Designing a minibinder against a Clostridium head-tail adaptor protein

Target, the Clostridium head-tail adaptor protein (possibly one domain): MYRDIMTLIAVSNDGKDPDGYPQEAEHSTEVYADKQSVKRSEFYASMQSGVNAVTVFKTRVEDFEYASYTAVNGAVYEPTRVLHQGRKYQIQRTYVNPKDSDQIELTCSDLGVVQSG

Starting binder: SNKLKKYFKELKKMYEELKKLEGKEEKIKQLDKIAEKAKELSEEKYDQEVIDFMLKHAKKLREAVLKSDPEKVEQLINMGIEFMDVLEEEQN

Predicted complex (target, then binder):
């Protein structure tokens, strides 16, 4: 049972500004979610990589798929970001456990800006 | 062990108190106390990786306090709180 709400954000590149240049477009969807505890090793990895703490969110696979954006040309853009309690997260990976195949786990960093290097 | 659970609960409270402190100097003093308490884990024969993480984390949080970066300060305090919850749960 999901006891929280998060916003999934899909980012497409099918937008254009008035001059015809490519522009990103954000597509937001609120879904029910649970925040999961992480193992200590995920904190070590987070500290070593220079990203903030790893946070895991769980939601229904069908809600994650519904939050995907399908462009007019048929291209599908999965969510890549999460907003939760006023904080932005980058989705680093997703996982569907075969034993709980209706649920998807989103492993996230809480950095809003990606630095090269 | 119940001794370690109490220890991590105390550390969690120290992070929560840190969140309430308004002055840089008071925050730095509390961080020094947290670092000293982390050293006590060596005396308890606890995992060196945990001690290393806590000391590195305290250093980063200290830097954020000195730079007056309140968003980073809050993020790192919450990270410390979550880490203590994880360690406490491992004692079950």
């Amino acid at each position: 049972m999901y006891r929280d709400i998060m916003t999934l954000i899909a980012v497409s590149n099918d937008g254009k500004d008035p001059d015809g240049y490519p522009q990103e477009a954000e597509h937001s969807t609120e879904v029910y979610a649970d925040k999961q505890s992480v193992k200590r090793s995920e904190f070590y990895a987070s500290m070593q990589s220079g990203v903030n703490a790893v946070t895991v969110f769980k939601t229904r696979v069908e809600d994650f798929e519904y939050a995907s954006y399908t462009a007019v040309n048929g291209a599908v853009y999965e969510p890549t970001r999460v907003l939760h309690q006023g904080r932005k997260y980058q989705i680093q990976r997703t996982y569907v456990n075969p034993k709980d195949s209706d649920q998807i786990e989103l492993t996230c960093s809480d950095l809003g800006v990606v630095q090269s290097g | 062990s119940n001794k370690l659970k109490k220890y991590f609960k105390e550390l969690k409270k120290m992070y929560e108190e840190l969140k309430k402190l308004e002055g840089k100097e008071e925050k730095i003093k509390q961080l020094d106390k947290i670092a000293e308490k982390a050293k006590e884990l060596s005396e308890e024969k606890y995992d060196q990786e945990v001690i290393d993480f806590m000391l590195k984390h305290a250093k980063k949080l200290r830097e954020a306090v000195l730079k007056s970066d309140p968003e980073k300060v809050e993020q790192l305090i919450n990270m410390g709180i979550e880490f203590m919850d994880v360690l406490e749960e491992e004692q079950n």

All structures and binding effects described here are predictions; none were measured.

The first mutant makes F53I and E90N in the starting binder, where Phe53 rests against target Phe43, Tyr44 and Met47, and Glu90 forms a salt bridge with target Arg40. Its predicted binding is weaker, so the start remains the current lead. The mutant cannot be placed reliably, but lost aromatic surface and a lost charge pair could both contribute.

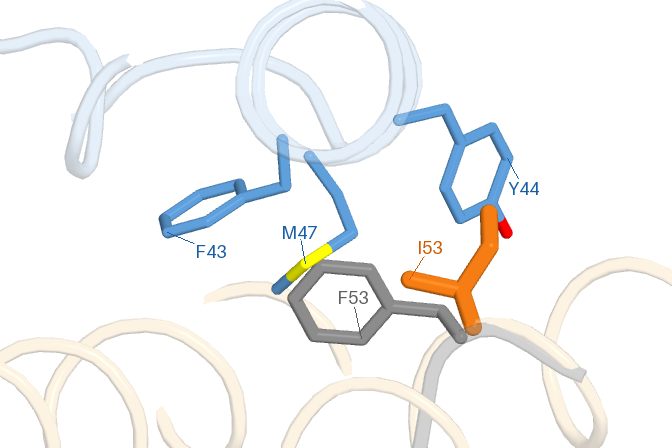
F53I overlaid on the earlier pose, with the old side chain gray, the new one orange, and target Phe43, Tyr44 and Met47 blue. The close-ups each come from a single predicted structure, whose polar contacts are dashed; some don't hold up in repeat predictions, and the text doesn't count them.

Next come A38V and V50S. Binder Ala38, in helix 2, has no consistent target contact, while Val50, in helix 3, grazes target Arg40 and Tyr44. With these changes, predicted affinity is preserved, and neither is adopted. No dependable pose shows what the new residues do.

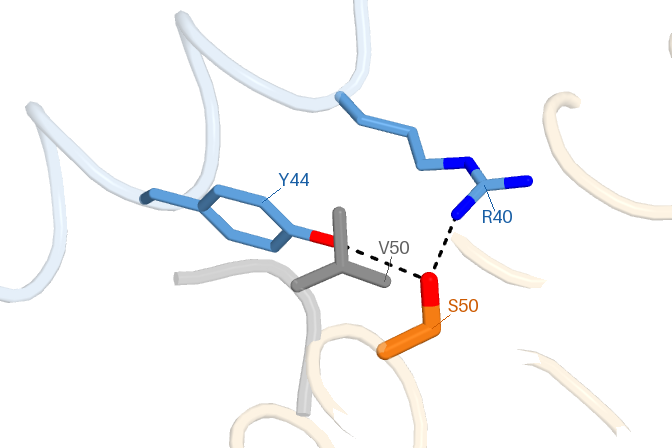
V50S beside target Arg40 and Tyr44.

M79F and E82A alter helix 4. Both old residues touch target Phe43, and Glu82 also pairs with target Lys35. Together they give a greatly improved predicted affinity, making this the current lead. Phe79 spans target Phe43, Met47, Asn52, Ala53 and Val54, while Ala82 meets target Phe43 and Val54. Binder Gln75 and Asn78 also gain contacts with target Leu111 and Asp110, respectively. A large ring beside a small residue probably fits this mostly hydrophobic patch more closely.

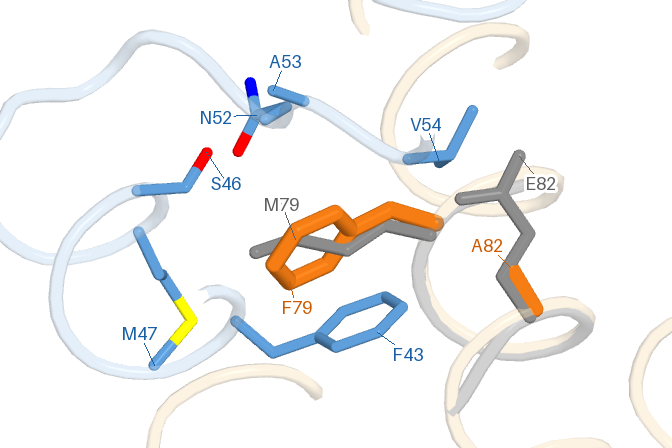
M79F and E82A near target Phe43, Met47 and Val54, with the old binder overlaid on the new pose.

F53V and K56N replace the helix 3 ring lying against target Phe43, Tyr44 and Met47, plus a lysine alongside Met47. This mutant is dropped, as it is predicted to bind worse. Val53 no longer reaches target Phe43, and Asn56 only brushes Met47, suggesting that the shorter side chains leave the target helix less well covered.

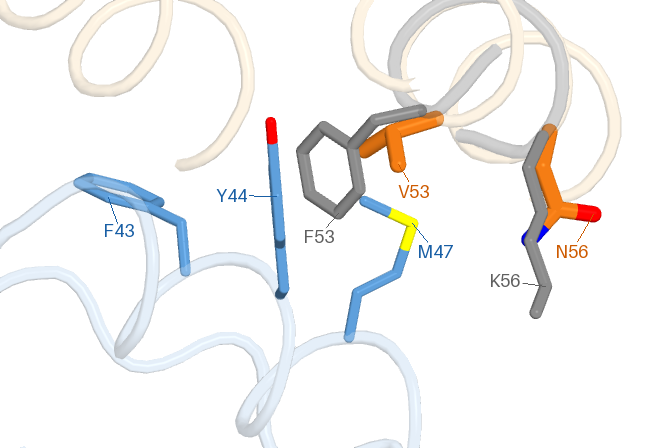
F53V and K56N facing target Phe43, Tyr44 and Met47.

Y46E changes a loop tyrosine that skims target Arg40, and E49H a helix 3 glutamate against target Tyr44. Predicted binding is on par with that of the current lead, which stays. Glu46 forms a salt bridge with target Arg40 and His49 still meets Tyr44, but binder Val50 loses its Arg40 contact, perhaps offsetting the new charge pair.

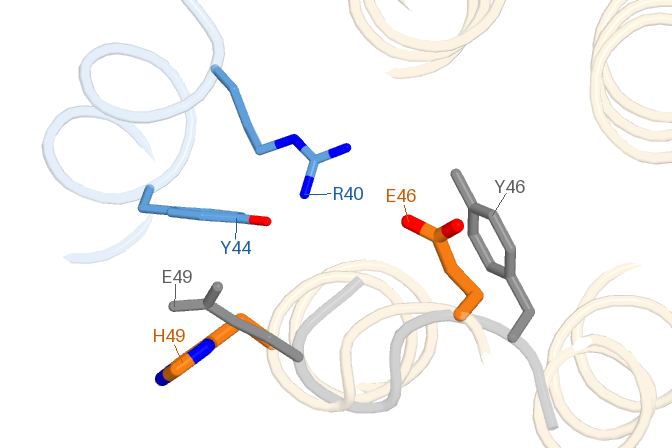
Y46E and E49H with target Arg40 and Tyr44.

L87P and E90N sit near the end of helix 4, where Leu87 lightly touches target Arg40 and Glu90 pairs with its charge. When both are made, predicted affinity falls sharply, and they are discarded. The binding geometry is uncertain. Proline lacks a backbone NH and may disrupt the helix, while asparagine cannot keep the salt bridge.

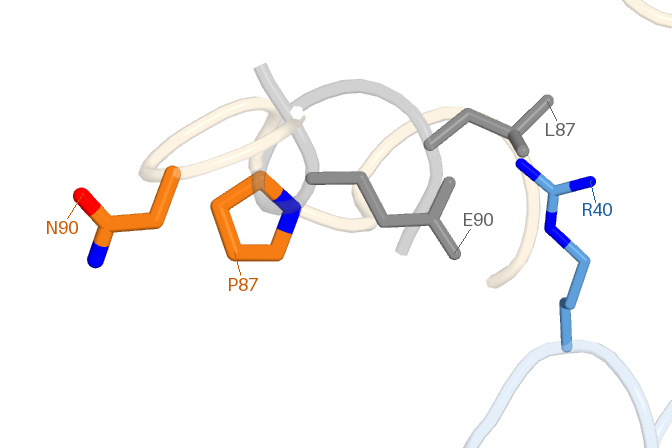
L87P and E90N near target Arg40, overlaid on the earlier pose.

F53G removes the side chain covering target Phe43, Tyr44 and Met47, while E71Q neutralizes a helix 4 residue at the edge of target Leu111. The pair gives a badly compromised predicted affinity and is left behind. No reliable pose emerges, but glycine is the likelier cause, since it offers no side chain for packing and tends to destabilize helices.

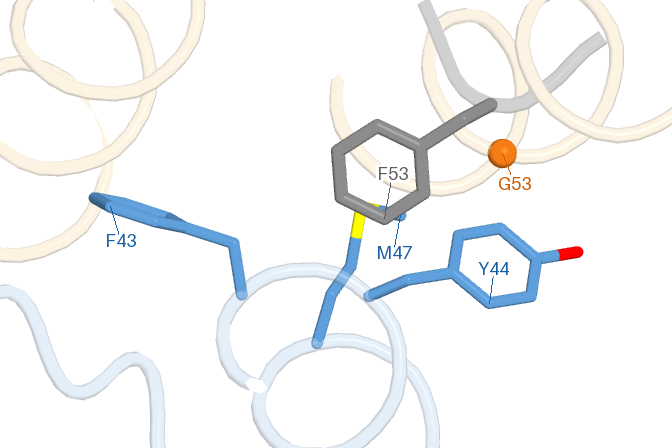
F53G opposite target Phe43, Tyr44 and Met47.

L76V and N78D both lie in helix 4. Leu76 touches target Asn52, and Asn78 rests on target Asp110, hydrogen bonding to its backbone. This one is dropped, with far worse predicted binding. Without a trustworthy pose the reason is tentative: aspartate cannot donate a side-chain hydrogen bond and may repel Asp110, and valine suits helices less than leucine.

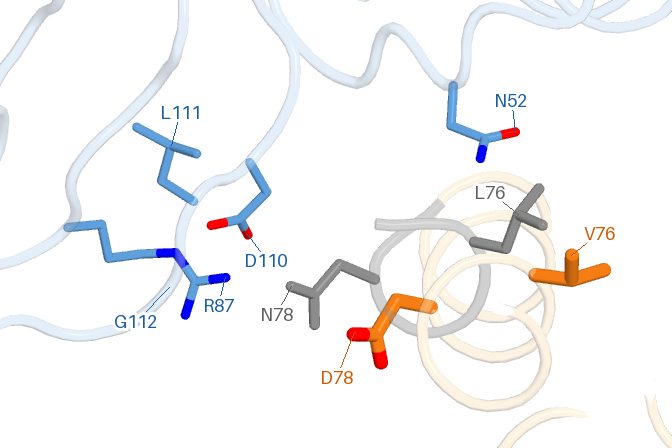
L76V and N78D near target Asn52, Asp110 and Leu111.

H57N changes a helix 3 histidine against target Met47, and L87F the leucine bordering target Arg40. This mutant's predicted binding is much weaker than that of the current lead, so it is set aside. Its placement is unresolved. Asparagine may cover the methionine poorly, or phenylalanine may crowd the interface.

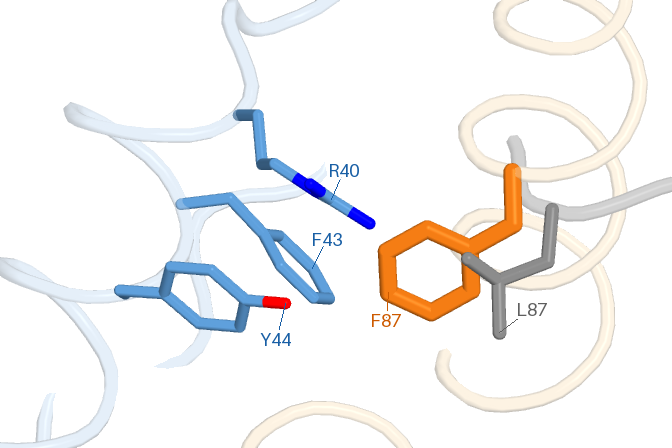
L87F near target Arg40, Phe43 and Tyr44.

F79Q and F83L replace two helix 4 rings. Phe79 covers the target patch around Phe43, Met47 and Val54, and Phe83 contacts target Arg40, Phe43 and Tyr44. With both changed, computed affinity plunges, and the rings are retained. No convincing complex is modelled, plausibly because much of the hydrophobic surface surrounding target Phe43 is gone.

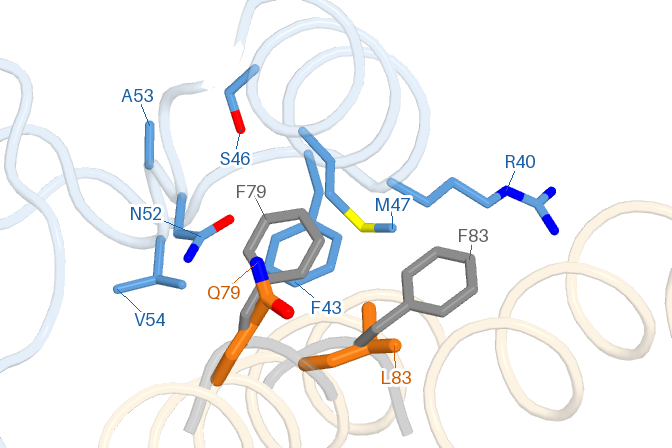
F79Q and F83L with target Arg40, Phe43, Met47 and Val54.

V50S returns, now with Q75V. In the current lead, Val50 leans on target Arg40, and Gln75, in helix 4, on target Leu111. These changes give a much improved predicted affinity, and the mutant becomes the current lead. Ser50 hydrogen bonds to target Arg40 and Tyr44, Val75 skims target Asn52 and Ser109 through Leu111, and binder Leu87 settles against Arg40. The hydrogen bonds plausibly help, but V50S brought no gain alongside A38V, so the benefit may depend on Val75 or the earlier helix 4 changes.

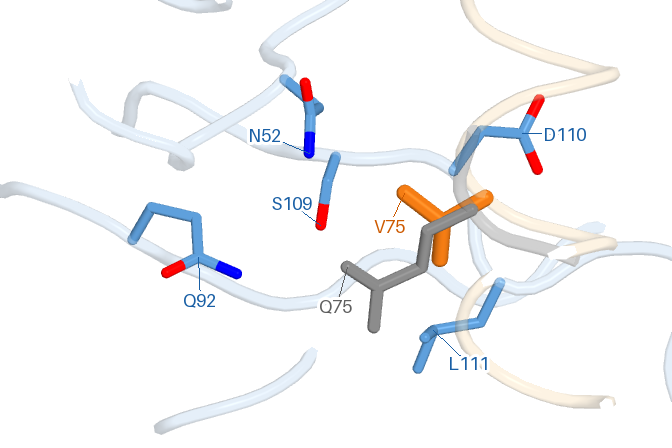
Q75V beside target Asn52, Ser109, Asp110 and Leu111.

H57L and E71Q change the histidine on target Met47 and the glutamate grazing target Leu111. The prediction is no gain, no loss, and the current lead stands. Both contacts persist, suggesting that leucine can substitute for the ring against methionine and that the charge at binder position 71 matters little.

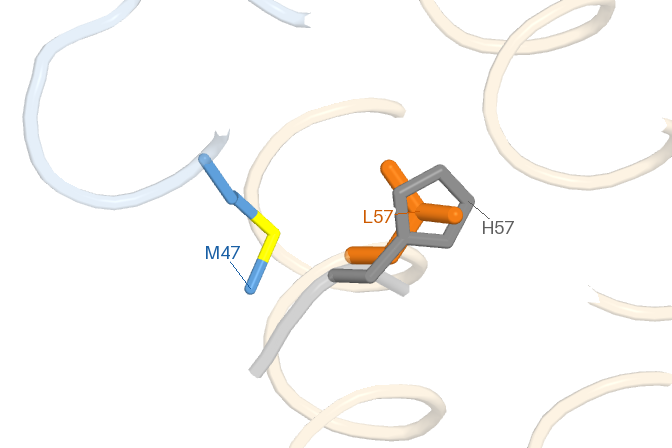
H57L against target Met47.

Y46F removes a hydroxyl and F83Y adds one. Binder Tyr46 now hydrogen bonds to target Arg40, while Phe83 touches target Arg40, Phe43 and Tyr44. Modelled binding is weaker than that of the current lead, so neither is kept. Phe46 retains only packing against Arg40. Tyr83 gains a hydrogen bond to target Tyr44, but binder Glu49 loses its contact there. The new bond apparently does not repay the losses.

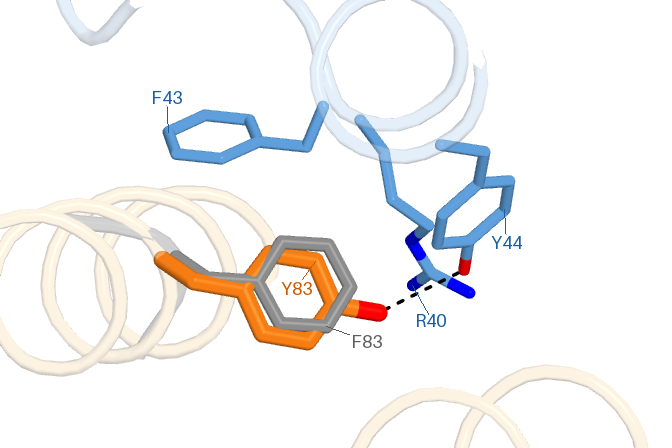
F83Y among target Arg40, Phe43 and Tyr44.

F53Y and V86Q change the ring over target Phe43, Tyr44 and Met47 and a helix 4 valine touching Phe43. Where these are made, expected affinity drops steeply, and the mutant is rejected. Its pose is uncertain, but both changes bring polar groups toward a hydrophobic patch, where burying them may be costly.

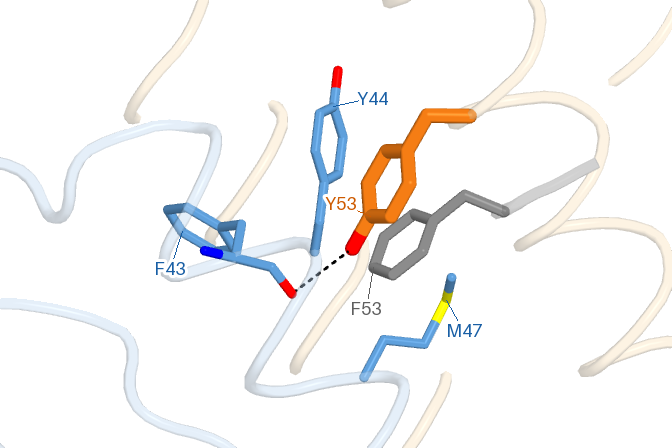
F53Y beside target Phe43, Tyr44 and Met47.

N78Y and F79Y replace the asparagine bonded to target Asp110's backbone and the ring between target Phe43 and Val54. They give a severely compromised predicted affinity and are not kept. Tyr78 loses that bond but makes one to target Tyr89, while Tyr79 hydrogen bonds to target Ser46 and the Phe43 backbone. Elsewhere, binder Glu74 pairs with target Arg87, binder Tyr46 loses its bond to target Arg40, and Ala82 leaves target Val54. These mixed shifts do not readily explain so large a loss.

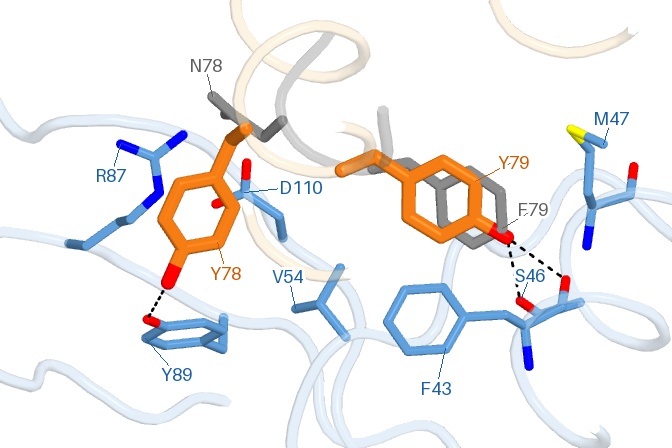
N78Y and F79Y with target Phe43, Ser46, Tyr89 and Asp110.

A82R and L87A change the alanine against target Phe43 and Val54 and the leucine against target Arg40. This mutant is dropped, being predicted to bind far worse. Arg82 loses the Val54 contact and approaches target Lys35, Ala87 makes no lasting contact, and binder His57 leaves target Met47. Repulsion between positive charges and lost packing probably combine.

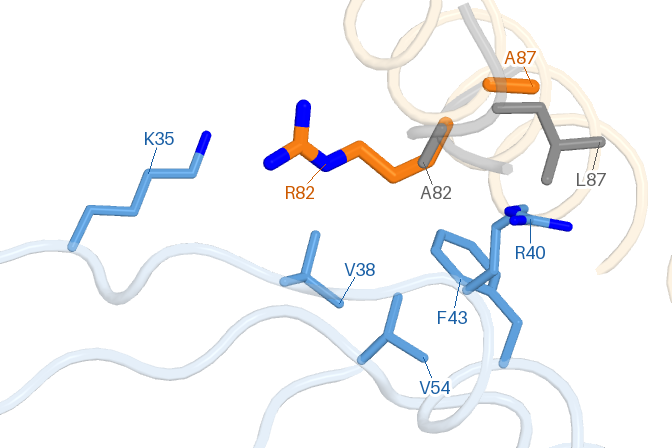
A82R and L87A near target Lys35, Arg40, Phe43 and Val54.

Y46Q and A82W replace the tyrosine bonded to target Arg40 and the alanine facing target Phe43 and Val54. Predicted binding is far weaker than that of the current lead, which is retained. The complex cannot be modelled with confidence. Tryptophan may be too bulky here, though losing the tyrosine could also matter.

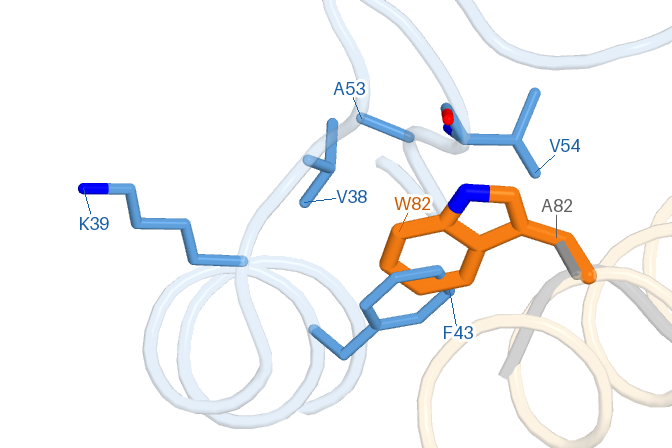
A82W near target Phe43 and Val54, overlaid on the earlier pose.

E74I and A82S both alter helix 4. Glu74 brushes target Asp110, Leu111 and Gly112, and Ala82 sits against target Phe43 and Val54. With these changes, predicted affinity climbs, and both are kept. Ser82 preserves alanine's contacts, while Ile74 only grazes target Asp110 and Leu111. Removing a negative charge near Asp110 may help, but the contacts do not settle the cause.

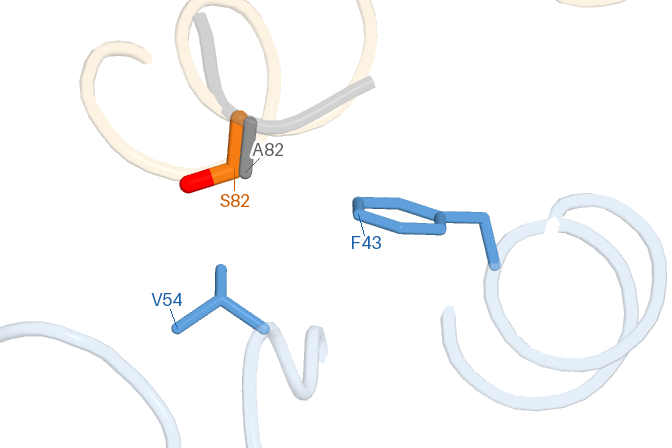
A82S against target Phe43 and Val54.

The best design carries V50S, E74I, Q75V, M79F and E82S, and is predicted to bind far better than the start, with a confidently modelled interface: SNKLKKYFKELKKMYEELKKLEGKEEKIKQLDKIAEKAKELSEEKYDQESIDFMLKHAKKLREAVLKSDPEKVIVLINFGISFMDVLEEEQN

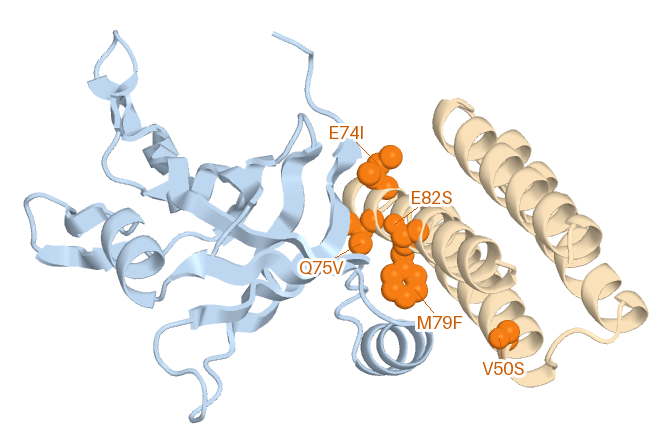
The final complex, with the target pale blue, the binder pale orange, and side chains that differ from the start as orange spheres.

Because the changes come in pairs, preferences at single positions are inferences. The predictions favor phenylalanines at binder positions 53, 79 and 83, covering target Phe43, Tyr44, Met47 and Val54. Beside them, they favor a small alanine or serine at 82, a nonpolar valine at 86, and side chains long enough to reach target Met47, such as lysine at 56 and histidine or leucine at 57.

Around this core, the favored design meets target Arg40 with hydrogen bonds from binder Tyr46 and Ser50, salt bridges from Asp47 and Glu90, and packing from Leu87. On the other flank, binder Asn78 holds the backbone of target Asp110, with nonpolar residues at 74 and 75 nearby. The predictions argue against shrinking the core rings or adding hydroxyls to them, placing bulk or charge at 82, bringing acidic side chains toward target Asp110, and putting glycine or proline in the contact helices.